# A nanobody at the acidic face of a DUF2283 protein

The target is an archaeal DUF2283 domain-containing protein: MKVEYDKEADAAYIYLKYPILDGEAKRTIQLNDNIVLDFDKDKKLIGVEILDASSVLNRKALLEVQSS

The starting binder is a nanobody (VHH): DVQLVESGGGLVQPGGSLRLSCAASGFTLSTKTVGWFRQAPGKEREFIGAIRRIVGFKFYAVSVKGRFTISRDNSKNTLYLQMNSLRPEDTAVYYCAAARTLDDAMRGLPPYWGQGTLVTVSS

Here is the predicted structure of the unmutated complex.
Amino acid sequence: MKVEYDKEADAAYIYLKYPILDGEAKRTIQLNDNIVLDFDKDKKLIGVEILDASSVLNRKALLEVQSS
Amino acid sequence: DVQLVESGGGLVQPGGSLRLSCAASGFTLSTKTVGWFRQAPGKEREFIGAIRRIVGFKFYAVSVKGRFTISRDNSKNTLYLQMNSLRPEDTAVYYCAAARTLDDAMRGLPPYWGQGTLVTVSS
Repeated sequence: MKVEYDKEADAAYIYLKYPILDGEAKRTIQLNDNIVLDFDKDKKLIGVEILDASSVLNRKALLEVQSS
Repeated sequence: DVQLVESGGGLVQPGGSLRLSCAASGFTLSTKTVGWFRQAPGKEREFIGAIRRIVGFKFYAVSVKGRFTISRDNSKNTLYLQMNSLRPEDTAVYYCAAARTLDDAMRGLPPYWGQGTLVTVSS
């Protein structure tokens, strides 16, 4: 499991599978304004994108994401 | 100021190829979902495809899948659209756009648009 955080975008990506190869994300579901789910061809969840991460993550989670 | 400036349009024969560029200023391309739309005469604007922020996943409309490729050069802050196997129905003004999410881009509601570049596919 790997986490990336982009400070300029204030967005995090949680790789449930790493690496995710080009074309592996076959279906994307936006759960709400801040959370996007990526699935592979077998409908397995492979990643989660978190938008406005500093506003959405609790304090401990945010510190872990920012330290990654 | 956020700006998107398209270039590379022109006249091309059916079956040909063309590469469009979209130069971005005022923001870093990788921080937004960026993509391409087109509008043929007398038709509504149509979503072509987009590339996601951070992870760079690409999504394409069915009408262009397998023929068009989106790419991003972060060092030049430029988005590209490679168009292959062009058909007369690909004739349109092509627009670069930026949005917060893929849903915003696909629903035709991106807050940022370029001025467009004309592509004509004709014998």

The site lies mostly on the target's strands, where the acidic D6, D38 and E49 sit among residues that offer packing surface, such as A11, Y13, Y15 and L51. All three binding loops of the nanobody, CDR1, CDR2 and CDR3, reach the target. Numbering runs sequentially along each chain and follows no antibody scheme.

The structures and binding effects described here are a prediction model's best guesses, and none has been measured. Each design is built on the best one so far, called the template, and compared with it.

## CDR2 against the strands

R52Y+I54H is predicted to bind more weakly than the starting template. Binder R52 forms salt bridges with target D38 and E49, while binder I54 rests against target D6 and A11. The new design cannot be placed reliably on the target. Losing the positive charge is a plausible cause, but either swap could contribute.

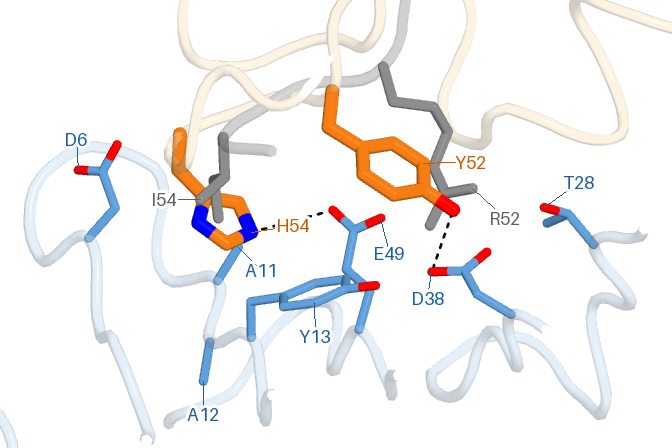
R52Y+I54H, with old side chains in gray, new ones in orange, and target D6, A11, A12, Y13, T28, D38 and E49 in blue. The close-ups each come from a single predicted structure, whose polar contacts are dashed; the discussion ignores those that don't recur across predictions.

R52H alone also lowers predicted affinity, and the template stays. No dependable binding arrangement emerges. Histidine is shorter than arginine and mostly uncharged at neutral pH, so it probably cannot bridge the target's D38 and E49.

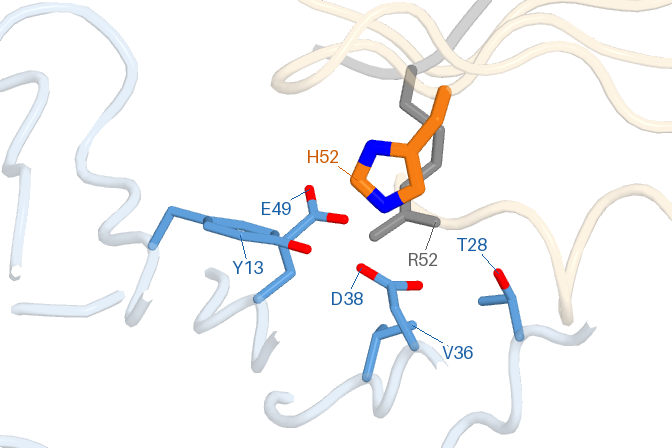
R52H beside target Y13, T28, V36, D38 and E49.

With F57I, predicted binding is stronger, and this design becomes the template. The binder's phenylalanine touches target Y13, I20, A25 and D38, whereas isoleucine keeps only A25 and D38. Its neighbors gain, however: binder R53 forms a salt bridge with target E49, and binder I54 now reaches target A12 and Y13. Removing the bulky ring may let the whole loop settle more closely.

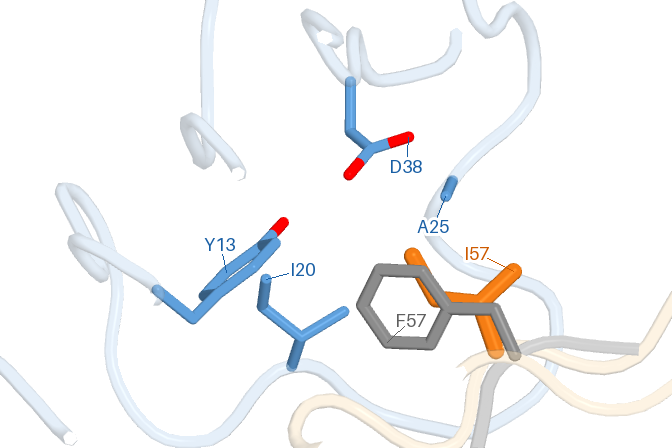
F57I among target Y13, I20, A25 and D38.

R53L+I54N scores far below the new template. There, binder R53 pairs with target E49 and leans on L51, while binder I54 fits among target E4, D6, A11, A12 and Y13. The swaps remove a charge and put a polar amide in a packed position, leaving the binding geometry uncertain. Their separate costs cannot be read from this design.

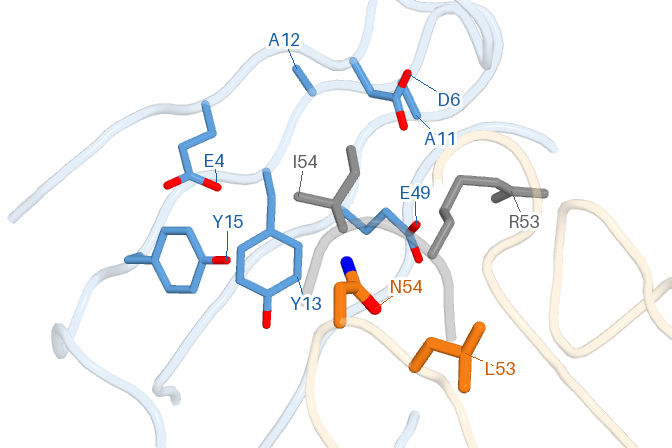
R53L+I54N with target E4, D6, A11, A12, Y13, Y15 and E49.

R53K is predicted to bind far worse. Lysine keeps the positive charge, yet the design has no trustworthy placement. Charge alone therefore seems insufficient: arginine's longer reach and flat guanidinium group may be what let it engage target E49 and L51 together.

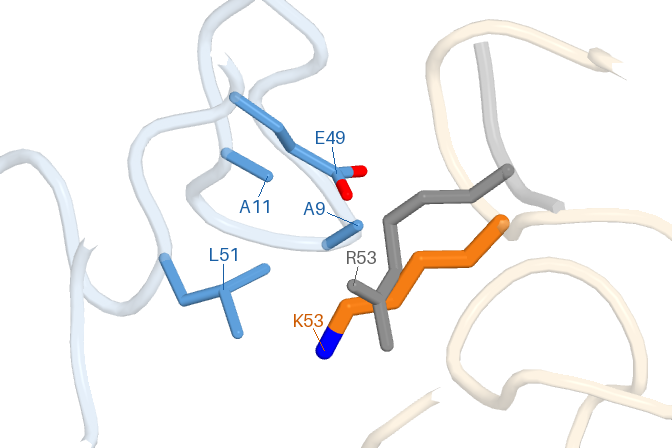
R53K near target A9, A11, E49 and L51.

I57V sharply decreases predicted affinity. Valine is just one carbon smaller than the isoleucine that lies against target A25 and D38, but the complex is no longer predicted with confidence. Since isoleucine also outperforms the larger phenylalanine, this position appears to have a narrow size preference.

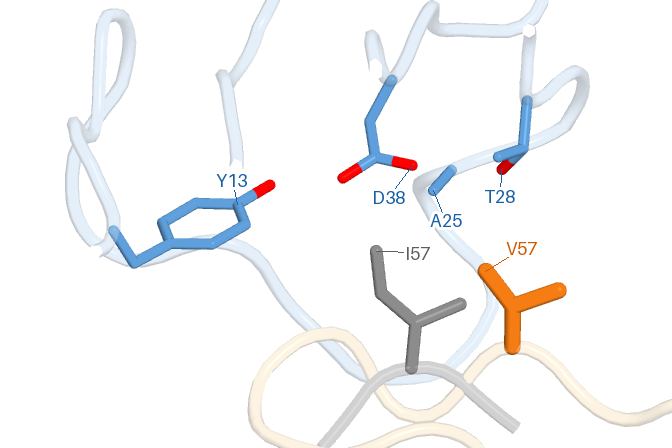
I57V with target Y13, A25, T28 and D38.

## Contacts across the three loops

S30N leaves predicted binding about the same, so the template keeps serine. In CDR1, both the old serine and the new asparagine only graze target D6. Exchanging one neutral polar group for another apparently matters little at so loose a contact.

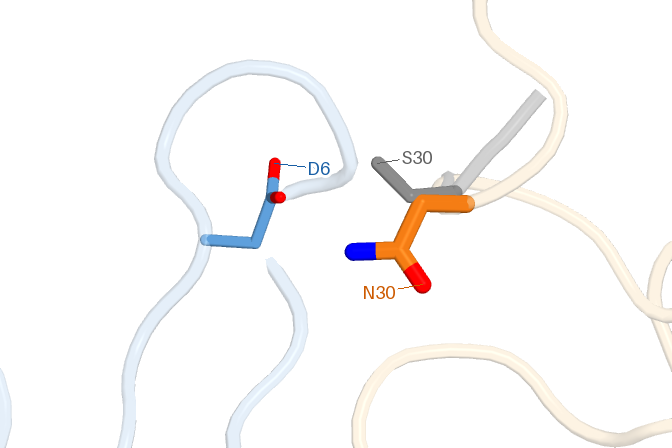
S30N next to target D6.

R52M+I54V is predicted to bind much more weakly, and where it would sit is unclear. Methionine is long but cannot make arginine's salt bridges to target D38 and E49. Valine offers less surface than isoleucine to the patch around target A11 and A12. Either loss, or both, could explain the drop.

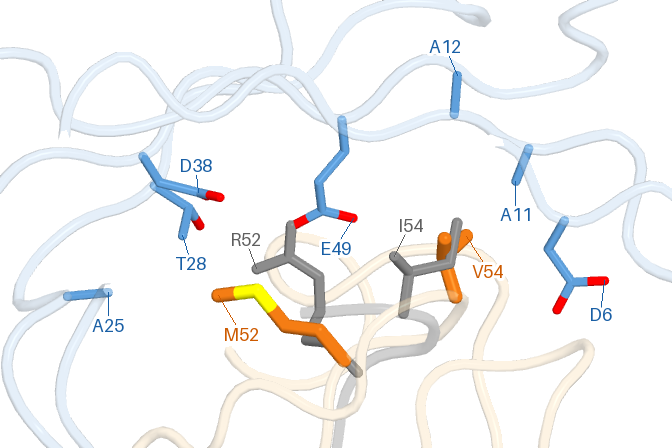
R52M+I54V with target D6, A11, A12, A25, T28, D38 and E49.

I57L scores about level with the template and is not carried forward. Leucine meets target A25 and D38 as isoleucine does, which fits a preference for an aliphatic side chain of this size. Elsewhere, binder T28 gains packing against target E8, while binder K65 comes near the like-charged target K26. These changes may offset each other.

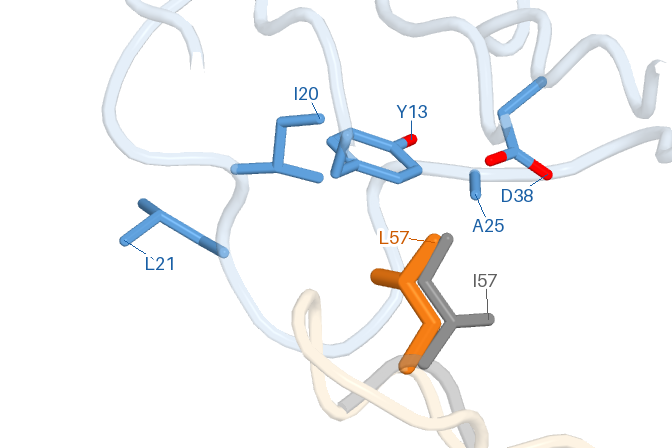
I57L among target Y13, I20, L21, A25 and D38.

R100S makes predicted binding far weaker. This CDR3 arginine hydrogen-bonds to the backbone of target D33, lies against L51 and forms a salt bridge with D52. Serine is presumably too short to do these jobs, besides being uncharged, and the design yields no reliable complex.

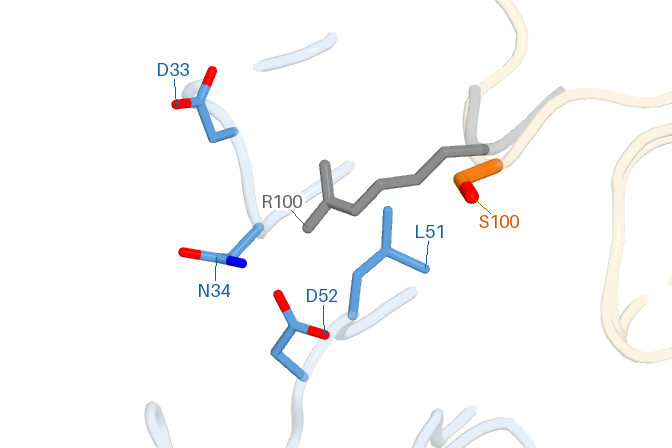
R100S laid onto the template's pose, with target D33, N34, L51 and D52.

I57N falls far below the template in predicted affinity, and its position on the target is uncertain. Asparagine is roughly leucine's shape but polar, so it probably packs poorly where isoleucine meets target A25 and D38. Binder position 57 seems to need nonpolar character as well as a suitable size.

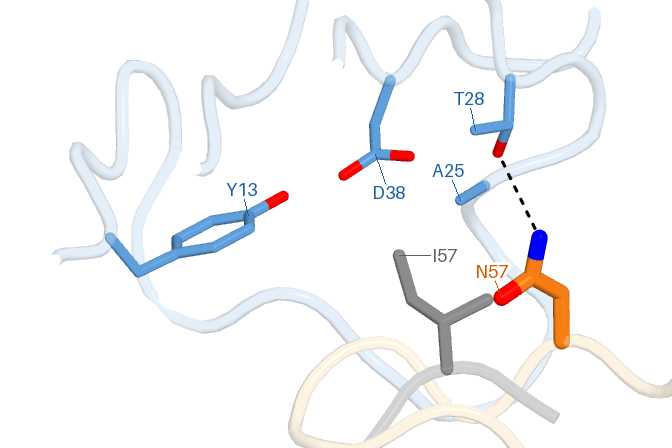
I57N beside target Y13, A25, T28 and D38.

## The acidic patch facing CDR1 and CDR2

T31S is predicted to bind more tightly and becomes the template. The binder's threonine presses against target E8 and A9. Serine gives up A9, keeps E8 and adds a hydrogen bond to target D6, perhaps because its hydroxyl can turn more freely without the neighboring methyl. Binder T28 also gains a backbone hydrogen bond with target E8, and binder R53 adds packing against target E49.

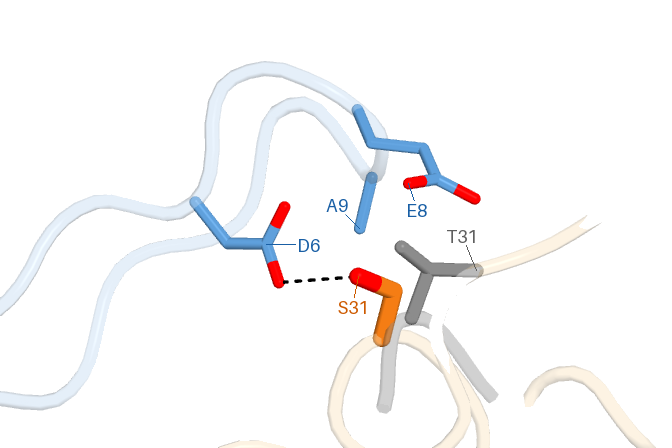
T31S with target D6, E8 and A9.

Predicted affinity increases with S30R, and the swap joins the template. Where serine only brushes target D6, arginine reaches target E4 and forms a salt bridge. Asparagine makes no appreciable difference at this position, which suggests that the gain comes from added reach and positive charge.

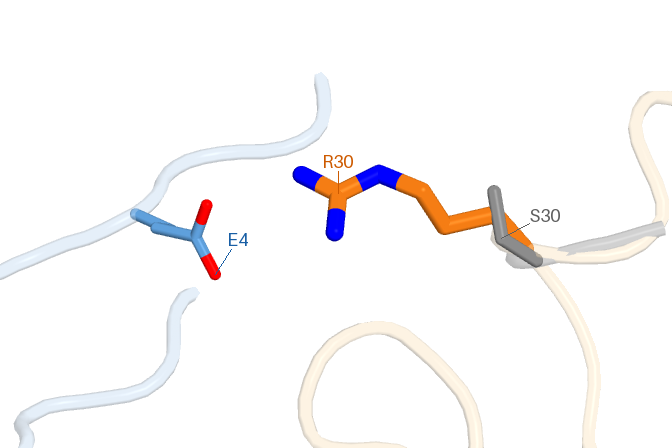
S30R next to target E4.

R53H is predicted to bind much worse than this template. Histidine hydrogen-bonds to target E49 but loses arginine's salt bridge and its packing against E49 and L51. CDR1 contacts shift too: binder R30 gains a salt bridge with target D6, while binder S31 trades its hydrogen bond to D6 for contact with target A9. Like the lysine swap, this points to a need for both the shape and the charge of arginine.

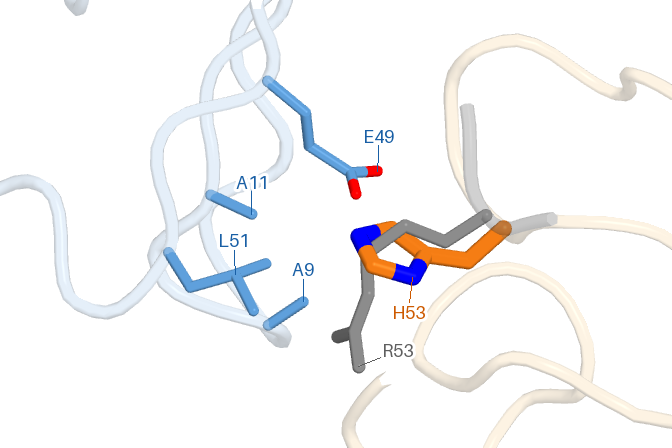
R53H near target A9, A11, E49 and L51.

## CDR3 and its surroundings

P111D scores above the template and replaces it. Neither proline nor aspartate at this binder position makes a lasting contact with the target, so the contacts do not explain the gain. An effect on the shape or flexibility of CDR3 is possible.

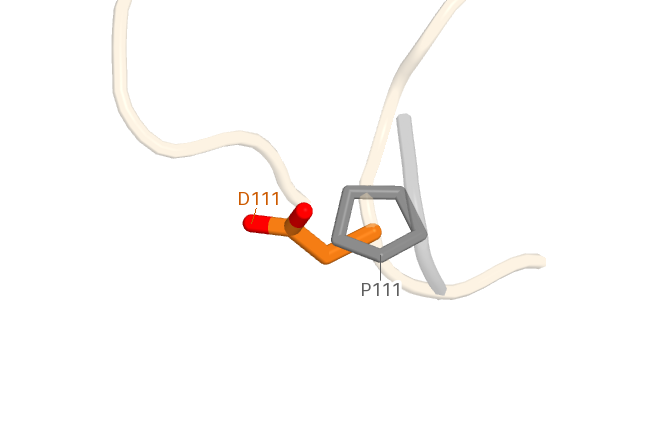
P111D, with no target residue close enough to be drawn.

L102H+M106Q strengthens predicted binding, and both swaps are kept. Binder L102 has no consistent partner, but histidine there settles against target T28. Position 106 makes no persistent target contact before or after. Nearby, binder T101 gains a hydrogen bond to target Q30 and packing against L51, and binder D103 gains a backbone hydrogen bond with Q30. Binder R100 loses its salt bridge with target D52. The loop seems to reseat around Q30, although neither swap can be credited alone.

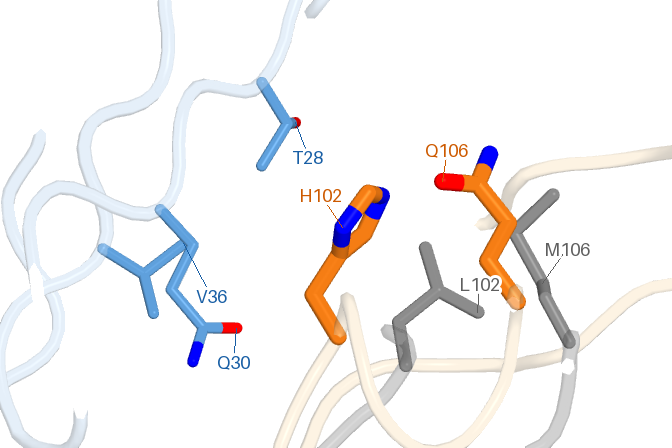
L102H+M106Q with target T28, Q30 and V36.

## The whole interface

The best design carries S30R+T31S+F57I+L102H+M106Q+P111D. It is predicted to bind far better than the start, and its interface is modelled with confidence.

Its sequence is: DVQLVESGGGLVQPGGSLRLSCAASGFTLRSKTVGWFRQAPGKEREFIGAIRRIVGIKFYAVSVKGRFTISRDNSKNTLYLQMNSLRPEDTAVYYCAAARTHDDAQRGLPDYWGQGTLVTVSS

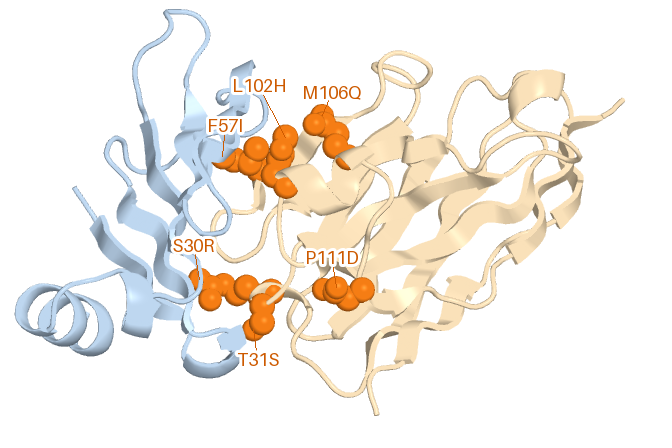
The final complex, with the target in pale blue, the binder in pale orange and side chains that differ from the start as orange spheres.

The predictions favor a binder that meets this target's acidic surface with arginines. Binder R52 pairs with target D38 and E49, binder R53 with target E49, and binder R30 with target E4. Binder R100 ends up hydrogen-bonding to target D33 and N34 and resting on L51, so its value probably extends beyond charge.

Around these, the predictions favor closely fitted nonpolar side chains in CDR2: isoleucine or leucine at 57, with I54 and V55 lying against the target strand that carries Y13. Position 54 is changed only alongside other swaps and 55 is never varied, so their preferences are less certain. Serine suits binder position 31, where it bonds to target D6. In CDR3, D111 and the H102 and Q106 pair are favored, with T101 and D103 engaging target Q30.

The predictions argue against replacing binder R52, R53 or R100, even with lysine in the case of R53, and against making position 57 aromatic, polar or smaller than isoleucine.